Fitting a nanobody to a MarR-type helix-turn-helix protein

A protein surface that mixes charged side chains, exposed backbone and small hydrophobic groups poses an awkward problem: a binder must cover the nonpolar parts without stripping water from polar groups and leaving them unpaired. The target here, an HTH MarR-type domain-containing protein, presented such a surface where two helices met short loops and strands.

Target sequence: MILNRVSAALARSGRIADTAIREALAARGLKPGHAHVLSLLAERGRLSQRALLEELGVDPSVLVTLLNVLEDRGLVTRRRDPRDRRRHIVEISADGVALVAEVDEAVLAVEKELFADLDQEEVRTLRALLDRIAAADARACTE

The starting binder was a 113-residue nanobody: DVQLVESGGGLVQPGGSLRLSCAASESYLSSKLMAWYRQGPGEQRELVAVIFSDDFQVYADSVKGRFTISRDNAKNMVYLLMSNLRPEDTAVYYCNRLIRGPWGQGTQVTVSS

This is the structural model for those sequences.
């Protein structure tokens, strides 16, 4: 067993966080893909479907499925791009913005519990270390 | 450090209008989204309106057609024009970014006959 290695500890902690976050999303009827779309839109207000595909890195049919769910719930709307009517613009609604804020609050509550034994400097250090790991992986993929 | 100061509230009769203002203490707003929230007595704070950096606007259903959010980046101001006010609009109104942070004092709007 490799349970004492840092990589194993990281994987175990990651599963704990992922489970808690998925539960918080599920309580609001969301899957991670829905939350990702809403988060991008909450920042920008509206994005083309092409921009969403680029940001999410998913197949077009997967994005259409995500958008159907979100639109059926009144969280986004799709309308034709006035500059090119073959393209669609996805716009967040006020309900969508409010749900993103609610989800953000729920995730912060999860983090408060998960990091209860860490001070703020330790949390900032953890974030910086995780970002460095992610950056190294991105370079490996492109080289 | 940036402070956001709300103003323009007051007592108004049903059907009346008010314009709320939100001033930043320094040049701040040209690339930021801004929002108005409100909190009625004993209620949770709720989103009322959002204006995005490209001037796209969204509104809560309860205020659609009656409220207009706008901004003036040269003056570092965000506004909420409220028309056809109802007693249900009585609340403390706050401006903020979508991302949570410390809330200011807000501005009281009271709609009463």
């Amino acid at each position: 067993m490799i349970l004492n290695r840092v990589s194993a500890a990281l994987a175990r902690s990651g599963r704990i966080a992922d489970t808690a976050i998925r539960e918080a999303l599920a309580a609001r009827g969301l899957k991670p893909g829905h939350a990702h779309v809403l988060s991008l839109l909450a920042e920008r207000g509206r994005l083309s479907q092409r921009a969403l595909l680029e940001e999410l890195g998913v197949d077009p049919s997967v994005l259409v499925t995500l958008l159907n769910v979100l639109e059926d719930r009144g969280l986004v709307t799709r309308r034709r791009d006035p500059r090119d009517r073959r393209r669609h613009i996805v716009e967040i609604s006020a309900d969508g913005v409010a749900l993103v804020a609610e989800v953000d609050e729920a995730v912060l509550a999860v983090e408060k519990e998960l990091f209860a034994d860490l001070d703020q400097e330790e949390v900032r250090t953890l974030r910086a270390l995780l970002d460095r790991i992610a950056a190294a992986d991105a370079r490996a993929c492109t080289e | 450090d940036v402070q956001l100061v709300e103003s323009g509230g007051g007592l108004v009769q049903p059907g009346g209008s008010l314009r709320l203002s939100c001033a930043a203490s320094e040049s701040y707003l040209s690339s930021k989204l801004m929002a108005w929230y409100r909190q009625g007595p004993g209620e949770q704070r709720e989103l009322v309106a959002v204006i995005f950096s490209d001037d796209f606007q969204v509104y809560a259903d309860s205020v659609k057609g009656r409220f207009t959010i706008s901004r003036d980046n040269a003056k570092n101001m965000v506004y909420l024009l409220m028309s056809n006010l109802r007693p249900e609009d009585t609340a403390v109104y706050y401006c903020n970014r979508l991302i949570r942070g410390p809330w200011g004092q807000g501005t009281q709007v009271t709609v009463s006959s």

All structures were computed, and each mutation's effect was inferred from those models rather than measured. Residues are numbered sequentially along each chain, not by an antibody scheme. Each variant was made from the best design so far, called the parent.

The first mutation, D54W, replaced a CDR2 aspartate that formed a salt bridge with target R46. The complex was predicted to form far less readily. No reliable binding pose emerged, but the likely cost was losing the negative charge opposite the arginine.

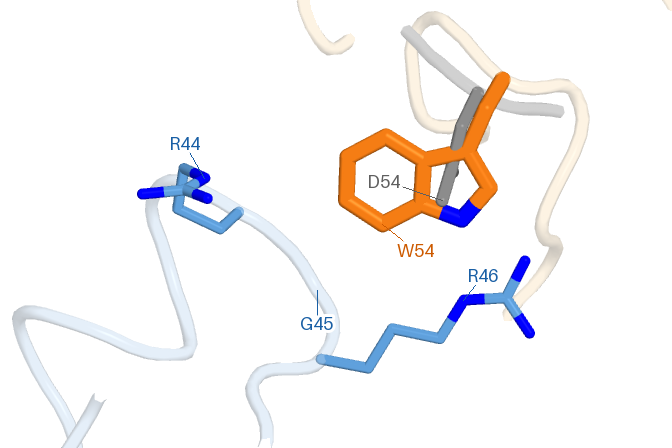
D54W laid onto the parent's pose, with the old side chain gray, the new one orange and target R44, G45 and R46 blue. Here and below, any dashes link polar atoms that lie close in one sampled model; the description keeps to bonds found in a majority of the models.

F52E, also in CDR2, replaced a phenylalanine lying against target R44 and G45. Binding was expected to be much weaker than the parent's. The variant could not be placed with confidence; a carboxylate was probably a poor substitute for a ring covering the end of a helix.

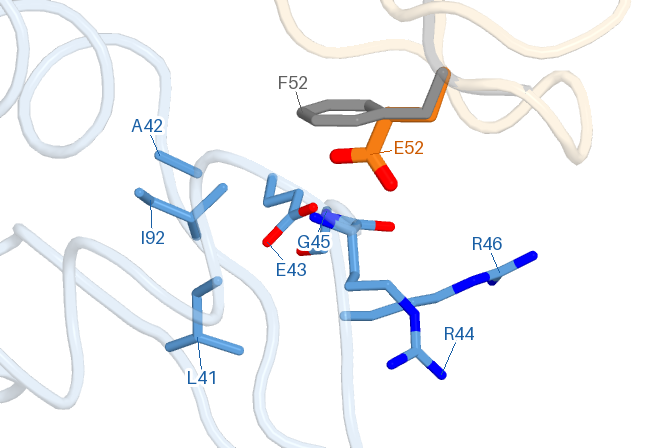
F52E laid onto the parent's pose, with target L41 through R46 and I92.

L33Y changed a CDR1 leucine that only grazed target A42. The variant was modelled as about the parent's equal and was not kept. The tyrosine rested against target E43, a contact that apparently added little.

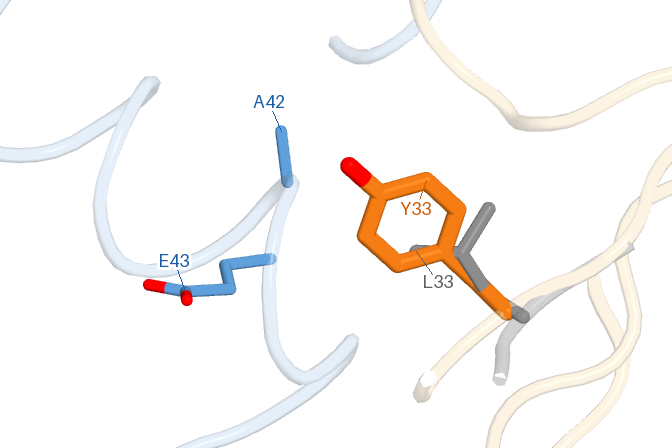
L33Y beside target A42 and E43.

V58I enlarged a CDR2 valine that sat against target S93 and A94. The predicted hold on the target became looser. The pose was uncertain, though there may have been too little room for even one extra carbon.

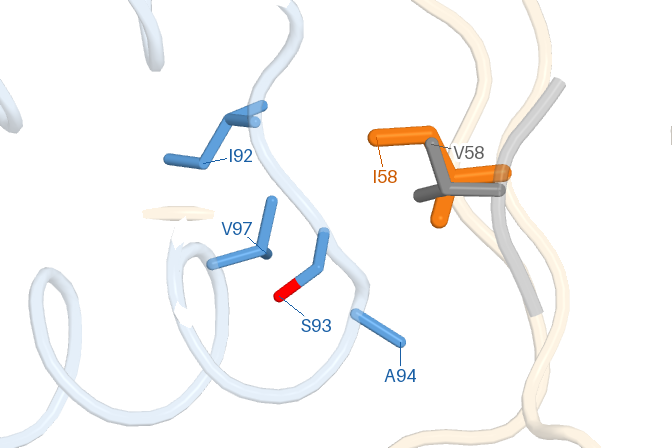
V58I with target I92, S93, A94 and V97.

I99G removed a CDR3 side chain that had no consistent contact with the target. Affinity was estimated to be higher, and this variant became the parent. The glycine made no lasting contact either, so contacts did not explain the gain; a change in the loop's shape was one possibility.

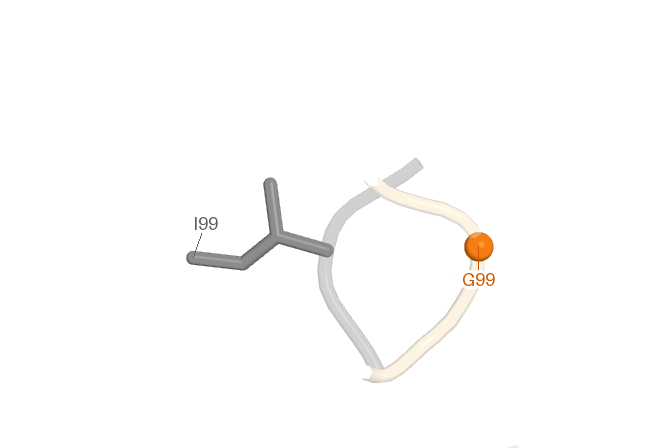
I99G, with the old binder laid onto the new pose and no target residue near enough to draw.

F56D replaced a CDR2 ring that covered target G45, R46 and E91. In the prediction, the complex formed far less readily. No dependable pose was found. Aspartate presumably gave up the broad packing surface and may also have been repelled by target E91.

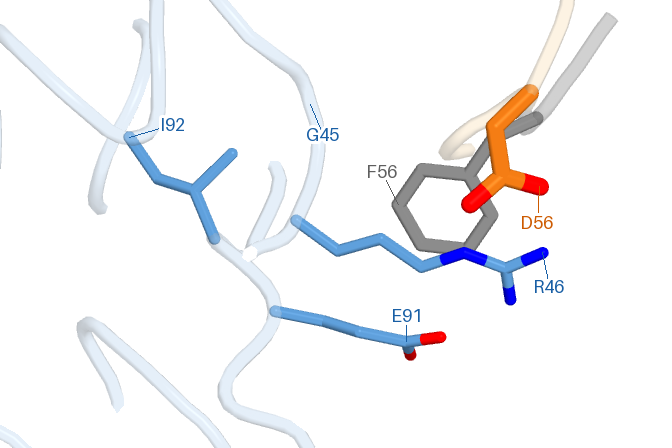
F56D with target G45, R46, E91 and I92.

F52W enlarged the CDR2 ring that, in the current parent, lay along target A42, E43, R44 and G45. Binding was expected to be stronger, and the mutation was carried forward with I99G. The tryptophan hydrogen-bonded to the backbone of target A42 and E43 and pressed against A42, R44, G45, I92 and V97. Binder R100 also gained a salt bridge to target E43. The indole probably helped by combining a longer hydrophobic reach with an NH donor, which phenylalanine lacks.

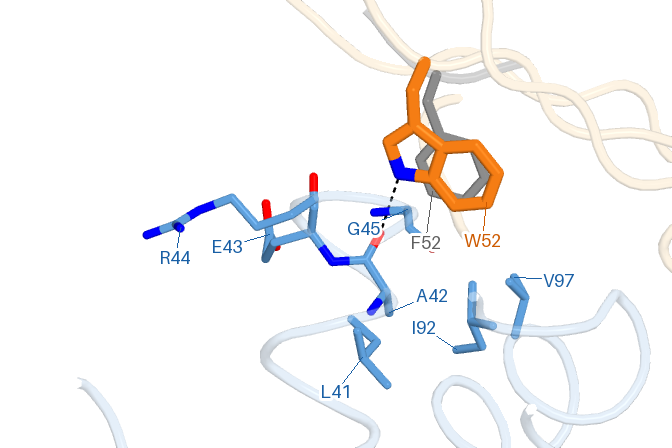
F52W with target L41 through G45, I92 and V97.

G101K put lysine in place of a CDR3 glycine with no regular target contact. The variant was predicted to be a roughly equivalent binder, and the parent stayed. The lysine brushed target E105, while binder L98 lost contact with target V97 and binder R100 lost its salt bridge. Those CDR3 contacts therefore seemed to matter little.

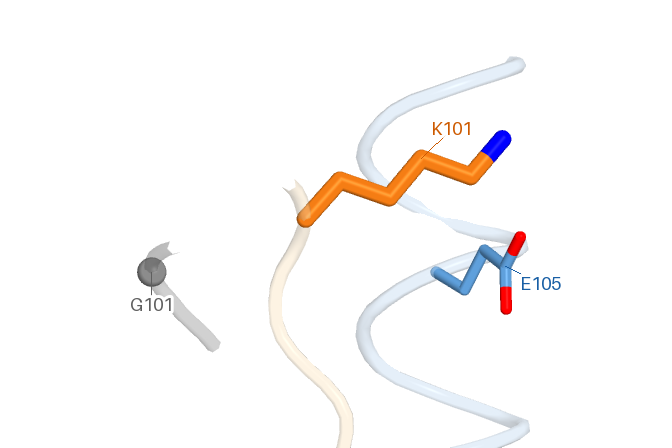
G101K near target E105, with the old binder laid onto the new pose.

V50L lengthened a CDR2 valine that touched target V97. The modelled hold became much looser. Leucine still reached that residue, but binder L47 in the framework lost contact with target A94, and binder R100 with target E43. The larger side chain may have wedged the neighboring surfaces apart.

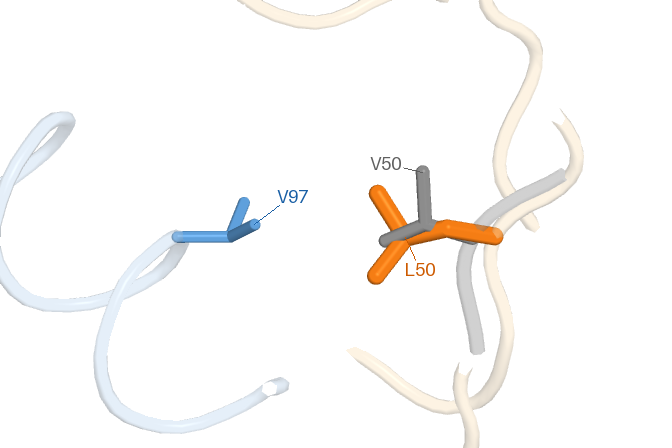
V50L beside target V97.

F56E returned to the binder ring over target G45, R46 and E91. Estimated affinity fell far below the parent's. As with aspartate, no trustworthy pose resulted, suggesting that neither acid could replace the ring's packing, despite the nearby arginine.

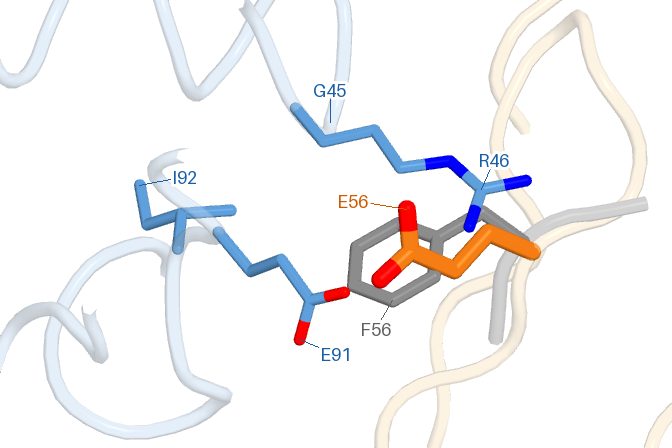
F56E laid onto the parent's pose, with target G45, R46, E91 and I92.

W52N replaced the tryptophan that bonded to the target's backbone and reached its I92 and V97. The complex was computed to form far less readily. Its geometry was unresolved. Asparagine can also donate hydrogen bonds, so this result, together with F52E, pointed to the aromatic surface as the main requirement.

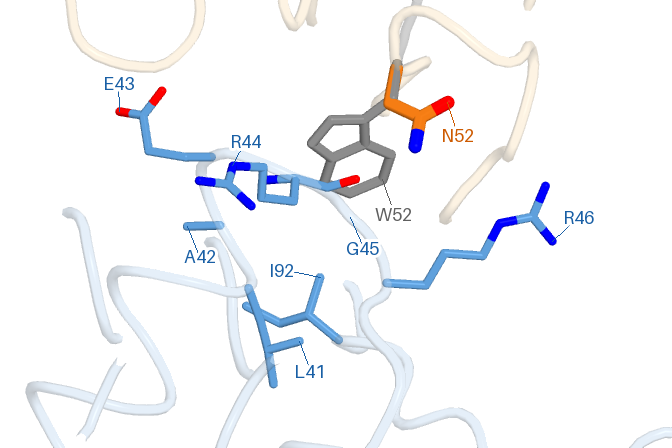
W52N laid onto the parent's pose, with target L41 through R46 and I92.

D54Y exchanged the aspartate paired with target R46 for tyrosine. Expected binding was much weaker than the parent's. The tyrosine lay against target R44 and R46 and hydrogen-bonded to the backbone of both, yet this apparently could not make up for the salt bridge. Both aromatic replacements implied a need for negative charge, small size or both.

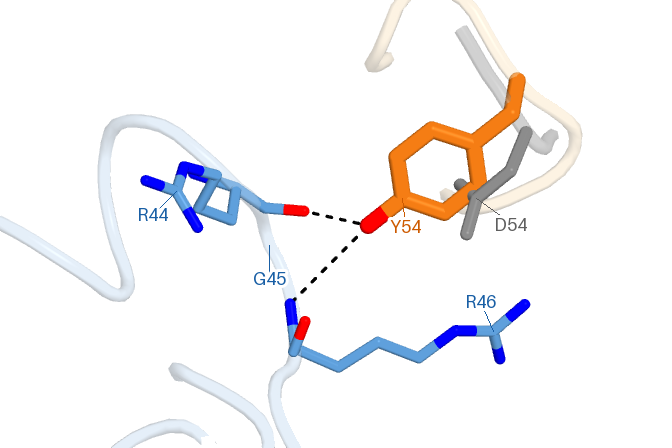
D54Y with target R44, G45 and R46.

R100E reversed the charge of the CDR3 arginine that paired with target E43. Set against the parent, the variant was modelled as a similar binder and was not adopted. The glutamate had no persistent target contact. Unlike the salt bridge at binder D54, this one appeared dispensable.

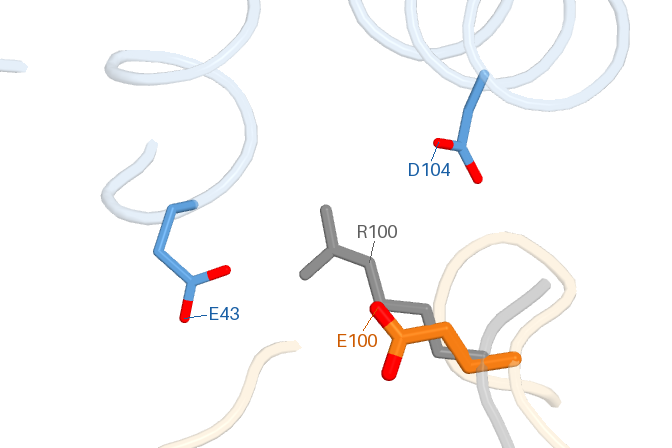
R100E with target E43 and D104.

L33N changed the CDR1 leucine, which by now rested on target E43. The predicted hold tightened, and the mutation joined F52W/I99G in the parent. Asparagine formed a hydrogen bond to that glutamate's backbone. A compact amide probably suited this polar spot better than the packing offered by leucine or tyrosine.

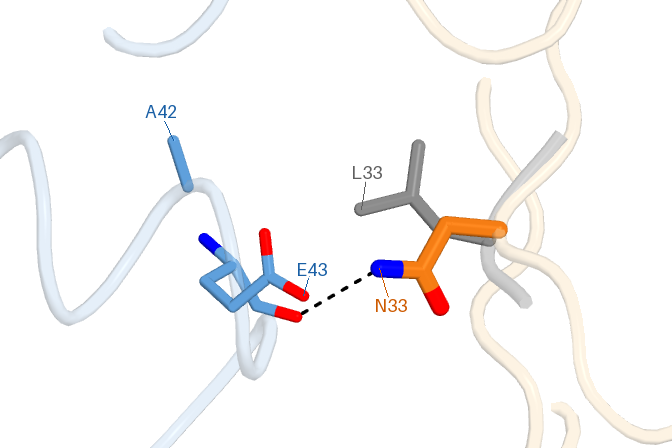
L33N beside target A42 and E43.

S30G trimmed a CDR1 serine that did not consistently touch the target. Affinity was estimated to be close to the parent's, and serine was retained. Glycine likewise made no stable contact, as might be expected outside the interface.

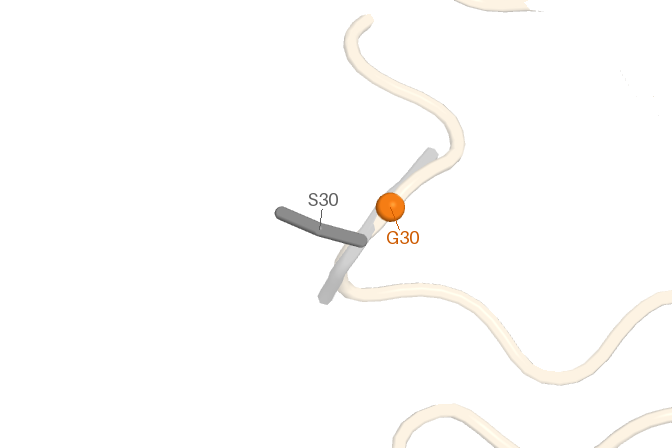
S30G, with no target residue near enough to draw.

N33W replaced the CDR1 asparagine bonded to the backbone of target E43. The complex was predicted to form less readily. Tryptophan only skimmed target A42 and E43, probably sacrificing the hydrogen bond for little packing. Binder D61 in the framework no longer sat near the like-charged target D95, but any relief from repulsion was apparently insufficient.

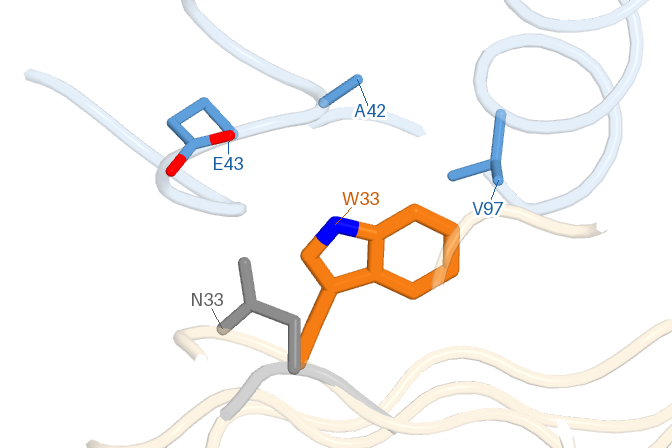
N33W with target A42, E43 and V97.

The best design overall was L33N/F52W/I99G. It was predicted to bind far better than the starting nanobody, although confidence in its modelled interface was only moderate.

Final sequence: DVQLVESGGGLVQPGGSLRLSCAASESYLSSKNMAWYRQGPGEQRELVAVIWSDDFQVYADSVKGRFTISRDNAKNMVYLLMSNLRPEDTAVYYCNRLGRGPWGQGTQVTVSS

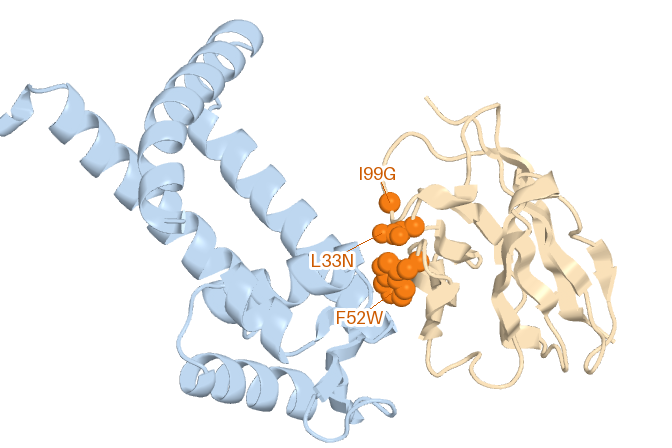
The final complex, with the target pale blue, the binder pale orange and the L33N/F52W/I99G positions as orange spheres.

The predictions favored an interface carried mainly by the binder's CDR2. Position 52 needed an aromatic ring, best of all tryptophan, which in the final model bonded to the backbone of target A42 and covered R44, G45, I92 and V97. Binder position 54 favored aspartate opposite target R46, and position 56 favored phenylalanine over target G45, R46 and E91. Outside CDR2, the models preferred asparagine at binder position 33 for its hydrogen bond to the target's backbone, and glycine at 99 for reasons the contacts did not reveal.

The predictions argued against trading the binder's rings at 52 and 56 for smaller polar residues, replacing its acid at 54 with an aromatic, or putting tryptophan at 33. They also favored keeping the small valines at 50 and 58, facing target V97 and A94, where even one added carbon weakened predicted binding.